Side-chain replacements in a nanobody against nucleoside-triphosphatase THEP1

A tyrosine on a β-strand, offering both an aromatic ring and backbone hydrogen-bonding groups, was the landmark of the site considered here. It belonged to the target, the nucleoside-triphosphatase THEP1 of Taibaiella chishuiensis.

Target sequence: MMKEKKGQIYLFSRAIRTGKTTALYNWVQDRPGAAGILTPDVHNRRVIYDIATKRYHTFEVADSYGGEKITIGRFLFAKEAFARARDILAAAVAQHPAWLVIDEAGKLELEQGEGLEPAILNTVRSYQSGQQDGQLLIVVRDSLLPQAINRYGLQDAIVLSEHLP

Starting nanobody: QVQLVESGGGLAKPGGSLRLSCVATGTIFNVYKLGWYRQAPGKDRELVAEIILDERINYADSVKGRFTISRDDAKNAVYLQMSDLKSEDTAVYYCNITLLTLGGEDFPEEDYWGQGTRVTVSS

Co-folded model of the target and the binder:
């Protein structure tokens, strides 16, 4: 890309457990105006990382967690963490950041319309409607890439598989 | 570099109360854990209370129901409200902040400690 296009949407497609989370985390640290959410593994549990505030929040929890839990496969998540993540995304969109990052759109969002939805869809629509000058990066697993393109209408998005922009 | 300054220690009578404060220098990012530890003379340093991430709070059994940990992110501060103090609570209390600077498979932790504030509980 010789020149960044205004409001460009990128899909960063990755295989499960490829170790690219550290690269994404480091890539984001080098961009002081970035906003959005990462979900890194910390001590064998996923946490929410709010990029704009550089704060970690609870996401994956143990059986002993006192609040409401949602079971996804063999894992437990705090139910209110999804509401917090949706609020983080809405706040990020409102900031009109140079980069907005969503790690990631997964089966819960793409197959069931739950989890981070409708926040991801609303974010995509904000970029597609020309309301944003910055760039949007959505992380999605290889196996879910066709579903993400179809669900969000992203046939014109730039798909990346090996290197971040 | 992060520096932690504790305050609020001192002399208290049994049944009394003290509030410990810990203030970090500058704006700190990537905080994973905030906590208070204590060390009585001749004993090992022990956990008193901790906040993990934004909401998981753990207390040592010996202080549960009497002590409350809290944080104020705008002030980069951690507090320990101590009530119903007992002679067994006599110790130097240390503030601890753990930062996590990498995500994914490699996440080195950086621990920062204050110099401590003495709490003495005696009749």
């Amino acid at each position: 890309m010789m020149k960044e296009k205004k409001g460009q949407i990128y899909l960063f497609s990755r295989a499960i457990r490829t170790g690219k989370t550290t690269a994404l985390y480091n890539w984001v640290q080098d961009r002081p105006g970035a906003a959005g959410i990462l979900t890194p593994d910390v001590h064998n549990r996923r946490v929410i990382y709010d990029i704009a505030t550089k704060r970690y929040h609870t996401f994956e929890v143990a059986d002993s967690y006192g609040g409401e839990k949602i079971t996804i496969g063999r894992f437990l998540f705090a139910k209110e963490a999804f509401a917090r993540a949706r609020d983080i995304l809405a706040a990020a969109v409102a900031q009109h950041p140079a980069w907005l990052v969503i790690d990631e759109a997964g089966k819960l969002e793409l197959e069931q319309g739950e989890g981070l939805e409708p926040a991801i869809l609303n974010t995509v629509r904000s970029y597609q409607s020309g309301q944003q000058d910055g760039q949007l990066l959505i992380v999605v697993r290889d196996s879910l890439l066709p579903q993400a393109i179809n669900r969000y209408g992203l046939q014109d998005a730039i798909v990346l598989s090996e290197h971040l922009p | 570099q992060v520096q932690l300054v504790e305050s609020g220690g001192g002399l208290a009578k049994p049944g009394g109360s003290l509030r410990l404060s810990c203030v970090a220098t500058g704006t700190i990012f990537n905080v994973y854990k905030l906590g208070w530890y204590r060390q009585a003379p001749g004993k090992d340093r022990e956990l008193v209370a901790e906040i993990i991430l934004d909401e998981r709070i753990n207390y040592a059994d010996s202080v549960k129901g009497r002590f409350t940990i809290s944080r104020d992110d705008a002030k980069n501060a951690v507090y320990l409200q101590m009530s119903d103090l007992k002679s067994e609570d006599t110790a130097v209390y240390y503030c601890n902040i753990t930062l996590l600077t990498l995500g994914g498979e490699d996440f080195p932790e950086e621990d920062y400690w204050g110099q401590g504030t003495r709490v003495t509980v005696s009749s």

Residues were numbered sequentially along each chain, with no antibody numbering scheme, which made that tyrosine target Tyr56. All structures and changes in binding were computed, and none was measured. Each variant was made from the best binder so far, called the template, and compared with it. The starting nanobody served as the first template and had no reliably modelled position on the target.

1. Of the template and the variant taking Glu109 to Phe in CDR3, the better predicted binder was the template. An acid gave way to an aromatic ring, but neither design could be placed with confidence, so no contact accounted for the loss.

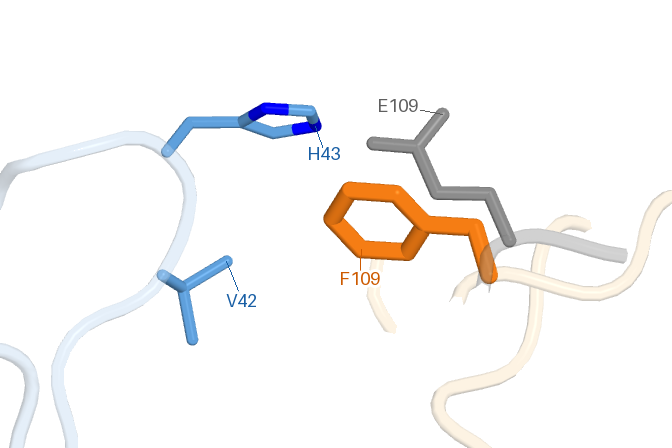
Binder Glu109 to Phe near target Val42 and His43, with the old side chain gray, the new one orange and target residues blue. The close-ups each come from a single predicted structure, whose polar contacts are dashed; the text follows the consensus of the predictions, so the two can differ.

2. With Asn30 to Ser in CDR1 set against the template, the predicted advantage went to the template. Serine offered a short hydroxyl group in place of an amide. The binding orientation remained uncertain, and so did the cause.

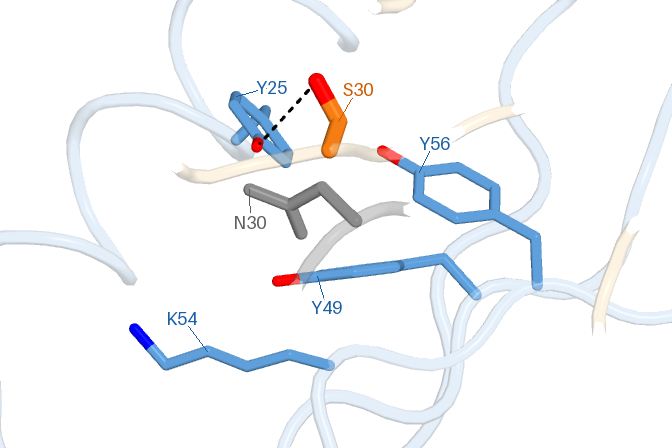
Binder Asn30 to Ser, with target Tyr25, Tyr49, Lys54 and Tyr56.

3. Carrying Leu53 to Ser in CDR2 and Gly104 to Asn in CDR3, the nanobody was impaired in predicted binding. One loop lost a hydrophobic side chain and the other a flexible glycine. No dependable complex emerged, and the two effects could not be separated.

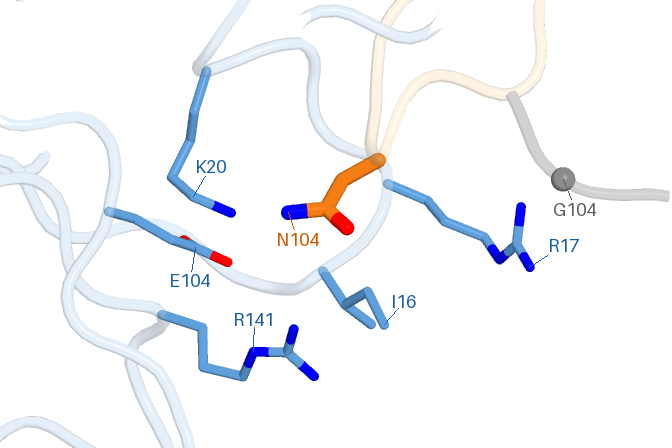
Binder Gly104 to Asn, with the old binder laid onto the new pose near target Ile16, Arg17, Lys20, Glu104 and Arg141.

4. Tyr32 to Gln in CDR1 registered as a computed regression from the template. Glutamine kept a polar tip but gave up the ring. Without a settled orientation, the loss could not be tied to any target residue.

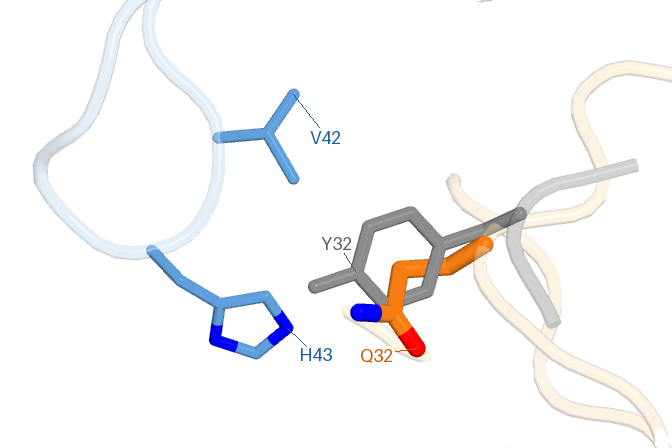
Binder Tyr32 to Gln, with target Val42 and His43.

5. In a word, the prediction for Leu102 to His in CDR3 was worse. A polar ring replaced a hydrocarbon side chain, perhaps at a position that favored hydrophobicity, although neither model was secure enough to show this.

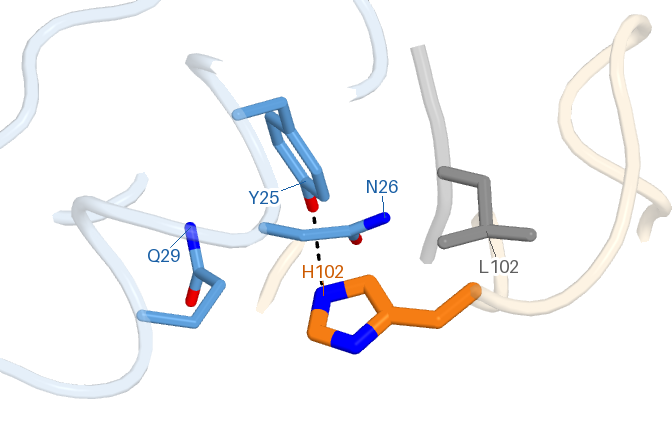
Binder Leu102 to His, with target Tyr25, Asn26 and Gln29.

6. Predicted affinity after Glu109 to Ile in CDR3 stood below that of the template. Again there were no trustworthy contacts to read. Since an aromatic and an aliphatic replacement had both lost ground, the charge or polarity of glutamate may have been useful here.

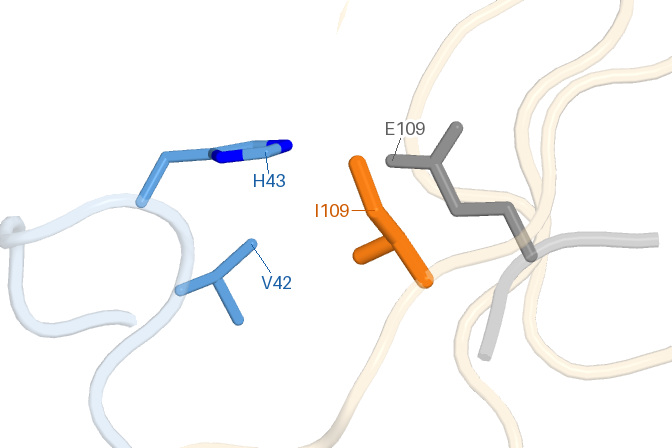
Binder Glu109 to Ile, with target Val42 and His43.

7. Between the template and the Leu53 to Val variant in CDR2, the template was expected to bind better. Valine remained hydrophobic but was shorter and branched nearer the backbone. Reach may have mattered, though the interface was still too uncertain to tell.

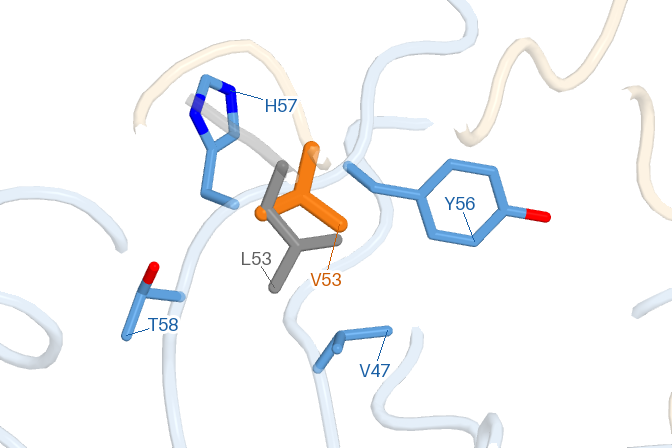
Binder Leu53 to Val, with target Val47, Tyr56, His57 and Thr58.

8. For Glu55 to Leu in CDR2 together with Leu102 to Phe in CDR3, the predicted advantage lay with the variant. The nanobody now took up a credible position. Its Leu55 made a backbone hydrogen bond to target Thr58 and rested against target Thr58, Tyr65 and Glu80, while its Phe102 lay along the target's helical Thr22, Tyr25 and Asn26. Removing an acid near target Glu80 and giving the helix a broad ring were both plausible benefits, but neither was isolated. This variant became the template.

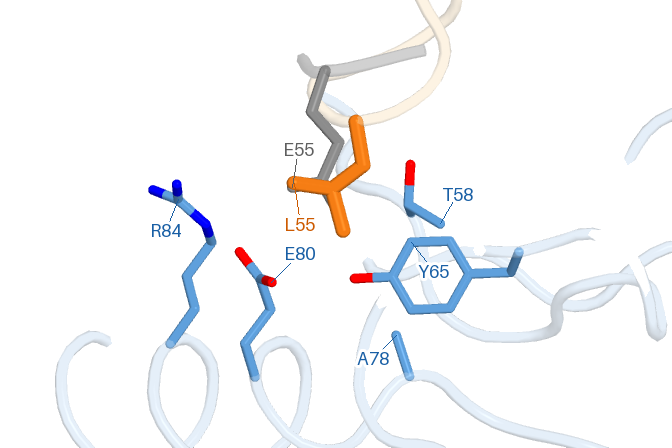
Binder Glu55 to Leu, with target Thr58, Tyr65, Ala78, Glu80 and Arg84.

9. With Leu55 to Pro in CDR2, the nanobody's modelled binding was weaker than the template's. Leucine had touched target Thr58, Tyr65 and Glu80 and bonded to Thr58 through its backbone, whereas the proline variant could not be reliably placed. Proline restricts the backbone and lacks an amide hydrogen, so it may have disturbed that arrangement.

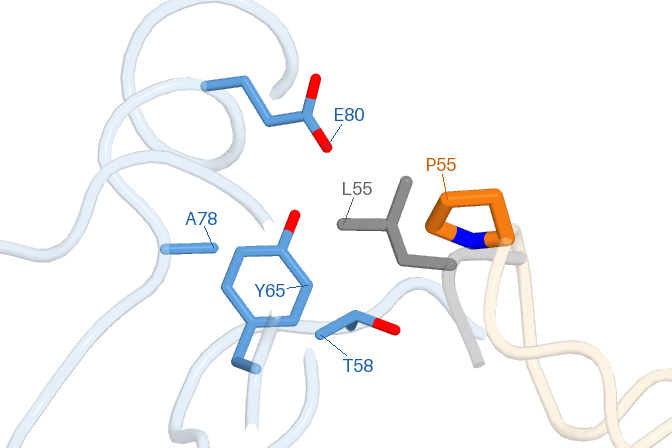
Binder Leu55 to Pro, with target Thr58, Tyr65, Ala78 and Glu80.

10. Computed affinity after Leu55 to Ile fell far below that of the template. The defined fit against target Thr58, Tyr65 and Glu80 again gave way to an uncertain complex. Because isoleucine is an isomer of leucine, hydrophobicity alone was evidently insufficient. Its branch next to the backbone may, like proline's ring, have been a poor match for the loop's shape.

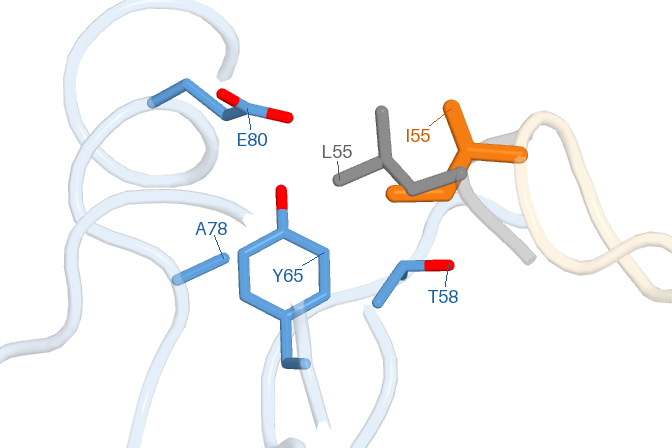
Binder Leu55 to Ile, with target Thr58, Tyr65, Ala78 and Glu80.

11. Summed up in a word, Arg56 to Asp in CDR2 was predicted to be better. The binder's arginine had only grazed target Thr58, whereas aspartate formed a salt bridge with target Arg45. Reversing the charge to complement that basic neighbor was the likely source of the gain, and the replacement was carried forward.

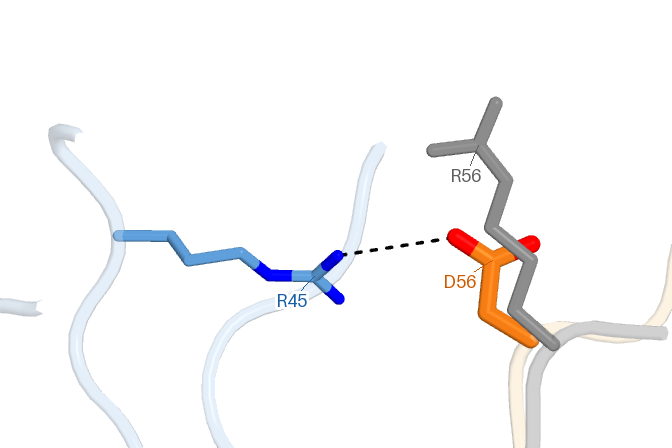
Binder Arg56 to Asp, with target Arg45.

12. Expected affinity after Thr101 to Leu in CDR3 stood above that of the template. Threonine had made no lasting contact, and leucine merely brushed target Tyr56. Nearby, however, binder Leu100 gained a backbone hydrogen bond to that tyrosine, and binder Phe102 gained contact with target Leu38 and Tyr49 while leaving target Asn26. Binder Phe107 also lost touch with target Tyr56. The benefit therefore seemed indirect, arising from a reseated loop. This variant became the template.

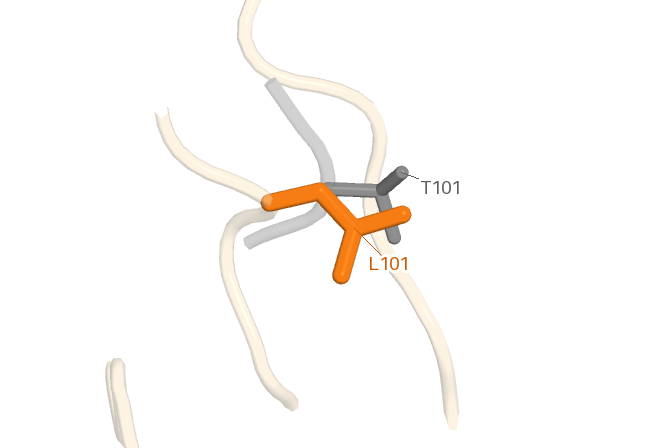
Binder Thr101 to Leu, with no target residue close enough to be drawn.

13. Of the template and the Leu99 to Lys variant in CDR3, neither was clearly the better predicted binder. Neither side chain engaged the target consistently. Binder Asn30 gained packing against target Tyr49, while hydrogen bonds from binder Leu100 to target Tyr56 and from binder Glu109 to target His43 disappeared. These shifts may have roughly balanced, and Leu99 was retained.

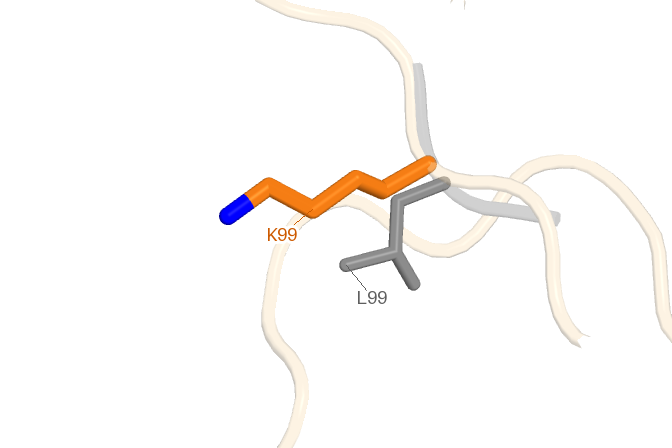
Binder Leu99 to Lys, with no target residue near enough to be shown.

14. Phe102 to His in CDR3, set against the template, left a large predicted advantage with the template. Phenylalanine had nestled among target Tyr25, Gln29, Leu38 and Tyr49. Histidine kept the first two and hydrogen-bonded to Tyr25, but lost Leu38 and Tyr49. Binder Asn30 and Leu100 also lost their hydrogen bonds to target Tyr49 and Tyr56, respectively, and binder Phe107 shifted from target Tyr25 to Tyr56. A new polar bond apparently could not repay the lost nonpolar fit, consistent with histidine's earlier showing here.

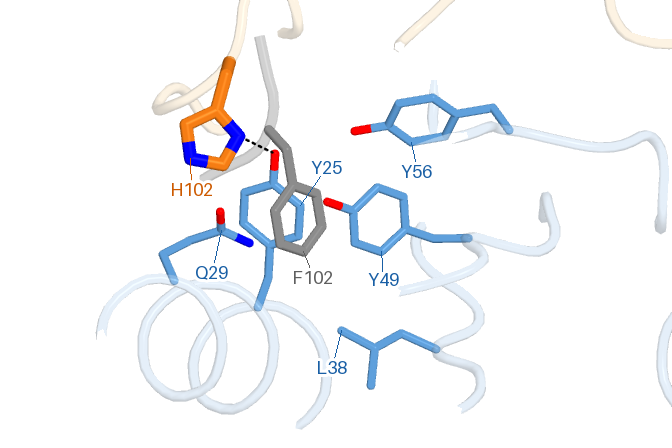
Binder Phe102 to His, with target Tyr25, Gln29, Leu38, Tyr49 and Tyr56.

15. Carrying Leu53 to Gly in CDR2 and Asp106 to Arg in CDR3, the nanobody was impaired in computed binding. Leucine had covered target Val47, Tyr56, His57 and Thr58, while glycine only skimmed the last three. Binder position 106 had no stable partner in either form. Binder Ile52 and Asp56 gained backbone hydrogen bonds to target Thr58, but binder Leu55 parted from target Tyr65 and binder Phe102 from target Leu38. Lost bulk at position 53 would fit the serine and valine variants too, although Arg106 could have contributed.

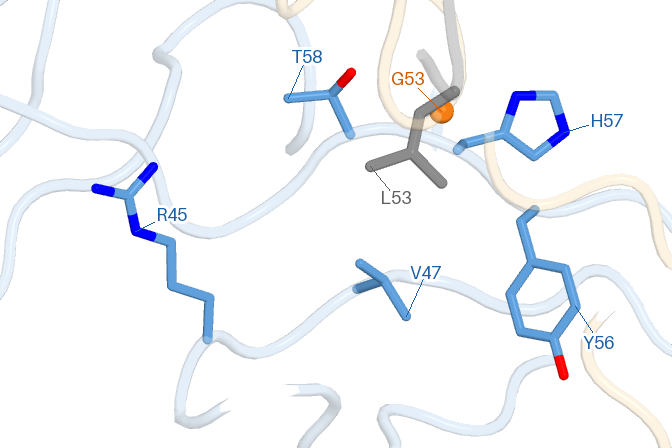
Binder Leu53 to Gly, with target Arg45, Val47, Tyr56, His57 and Thr58.

16. Leu100 to Ile in CDR3 went down as a predicted regression from the template. Isoleucine kept the contact with target Val42 and the backbone hydrogen bond to target Tyr56, but leaned on target His43 instead of that tyrosine. Binder Phe102 gained contacts with target Thr21 and Tyr25 but left target Leu38, and binder Asn30 lost its hydrogen bond to target Tyr49. Moving the branch point probably unsettled the fit of neighboring residues as well as its own.

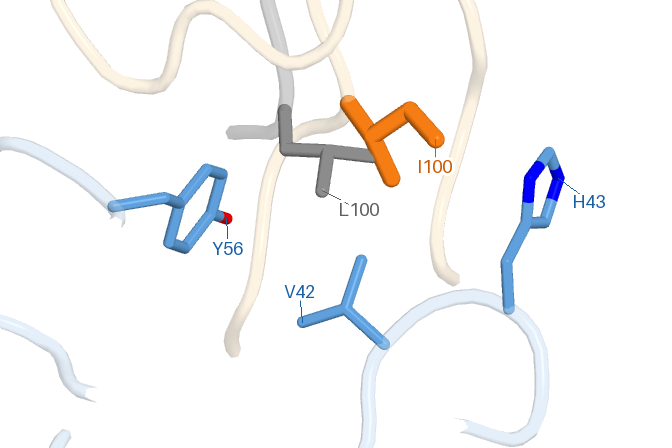
Binder Leu100 to Ile, with target Val42, His43 and Tyr56.

17. The one-word prediction for Glu105 to Lys in CDR3 was neutral. Both side chains made only glancing contact with target Thr22, which suggested that charge mattered little at this edge of the interface. The template kept Glu105.

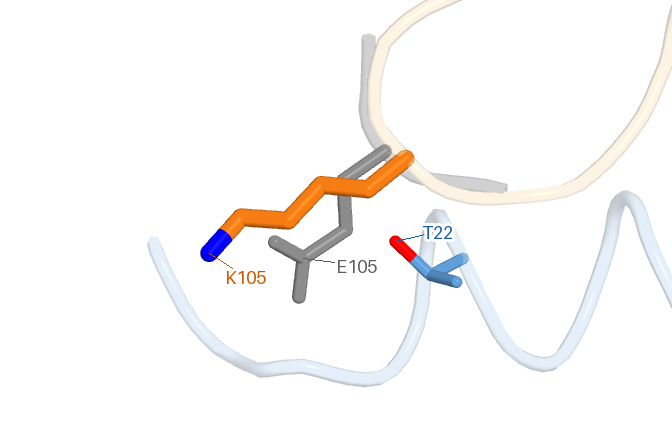
Binder Glu105 to Lys, with target Thr22.

18. Modelled affinity after Asp54 to Thr in CDR2 and Phe102 to Leu in CDR3 stood below that of the template. Threonine still touched target His57 and hydrogen-bonded to target Thr58, but lacked aspartate's salt bridge to target Arg84 and its hydrogen bond to His57. Leucine kept target Tyr25 and Tyr49 while trading Gln29 and Leu38 for Pro40 and Tyr56, and binder Phe107 came away from target Tyr25 and Pro40. The missing charge, the missing ring or both could have caused the decline.

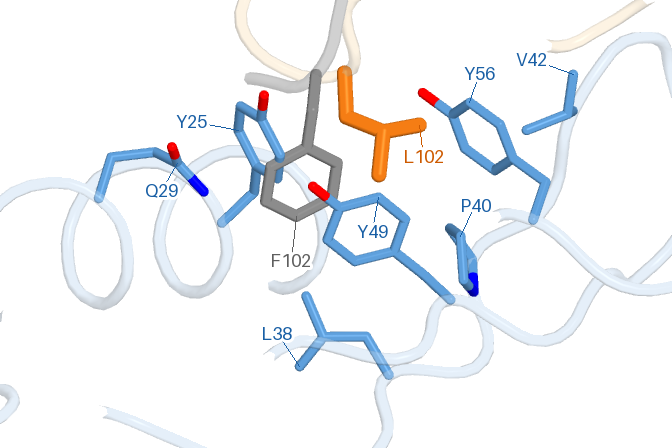
Binder Phe102 to Leu, with target Tyr25, Gln29, Leu38, Pro40, Val42, Tyr49 and Tyr56.

The best design overall was variant 12, which combined Glu55 to Leu, Arg56 to Asp, Thr101 to Leu and Leu102 to Phe. It was predicted to bind far better than the starting nanobody, and its interface was modelled with moderate confidence.

Final nanobody: QVQLVESGGGLAKPGGSLRLSCVATGTIFNVYKLGWYRQAPGKDRELVAEIILDLDINYADSVKGRFTISRDDAKNAVYLQMSDLKSEDTAVYYCNITLLLFGGEDFPEEDYWGQGTRVTVSS

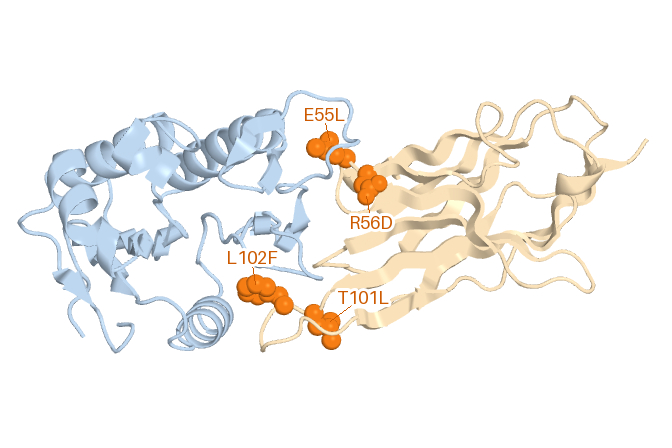
The whole final complex, with the target pale blue, the binder pale orange and side chains that differ from the start as orange spheres.

The predictions favored a binder that surrounded target Tyr56 with all three loops, through Asn30, Leu53 and Leu100. In CDR2, they favored alternating leucines and acids. Binder Leu53 covered the target's strand surface and Leu55 lay against target Thr58 and Tyr65, while binder Asp54 and Asp56 paired with target Arg84 and Arg45, respectively. Of those two acids, only Asp56 was tested alone.

In CDR3, the predictions favored a nonpolar aromatic ring at position 102, facing target Tyr25, Leu38 and Tyr49, with Leu101 apparently helping to seat the loop. Binder Phe107 extended the packing to target Pro40 and Val42. Around this core, binder Asn30 hydrogen-bonded to target Tyr49 and Lys54, binder Tyr32 and Glu109 met target His43, and the binder's framework Asp73 paired with target Arg55.

Lysine was tolerated at binder positions 99 and 105 but brought no predicted gain. The predictions argued against shrinking binder Asn30 or Leu53, removing the ring of Tyr32, putting histidine at 102 or making 109 hydrophobic. They also disfavored proline at 55 and isoleucine at 55 or 100, where the target appeared to need the particular shape of leucine as well as its hydrophobicity.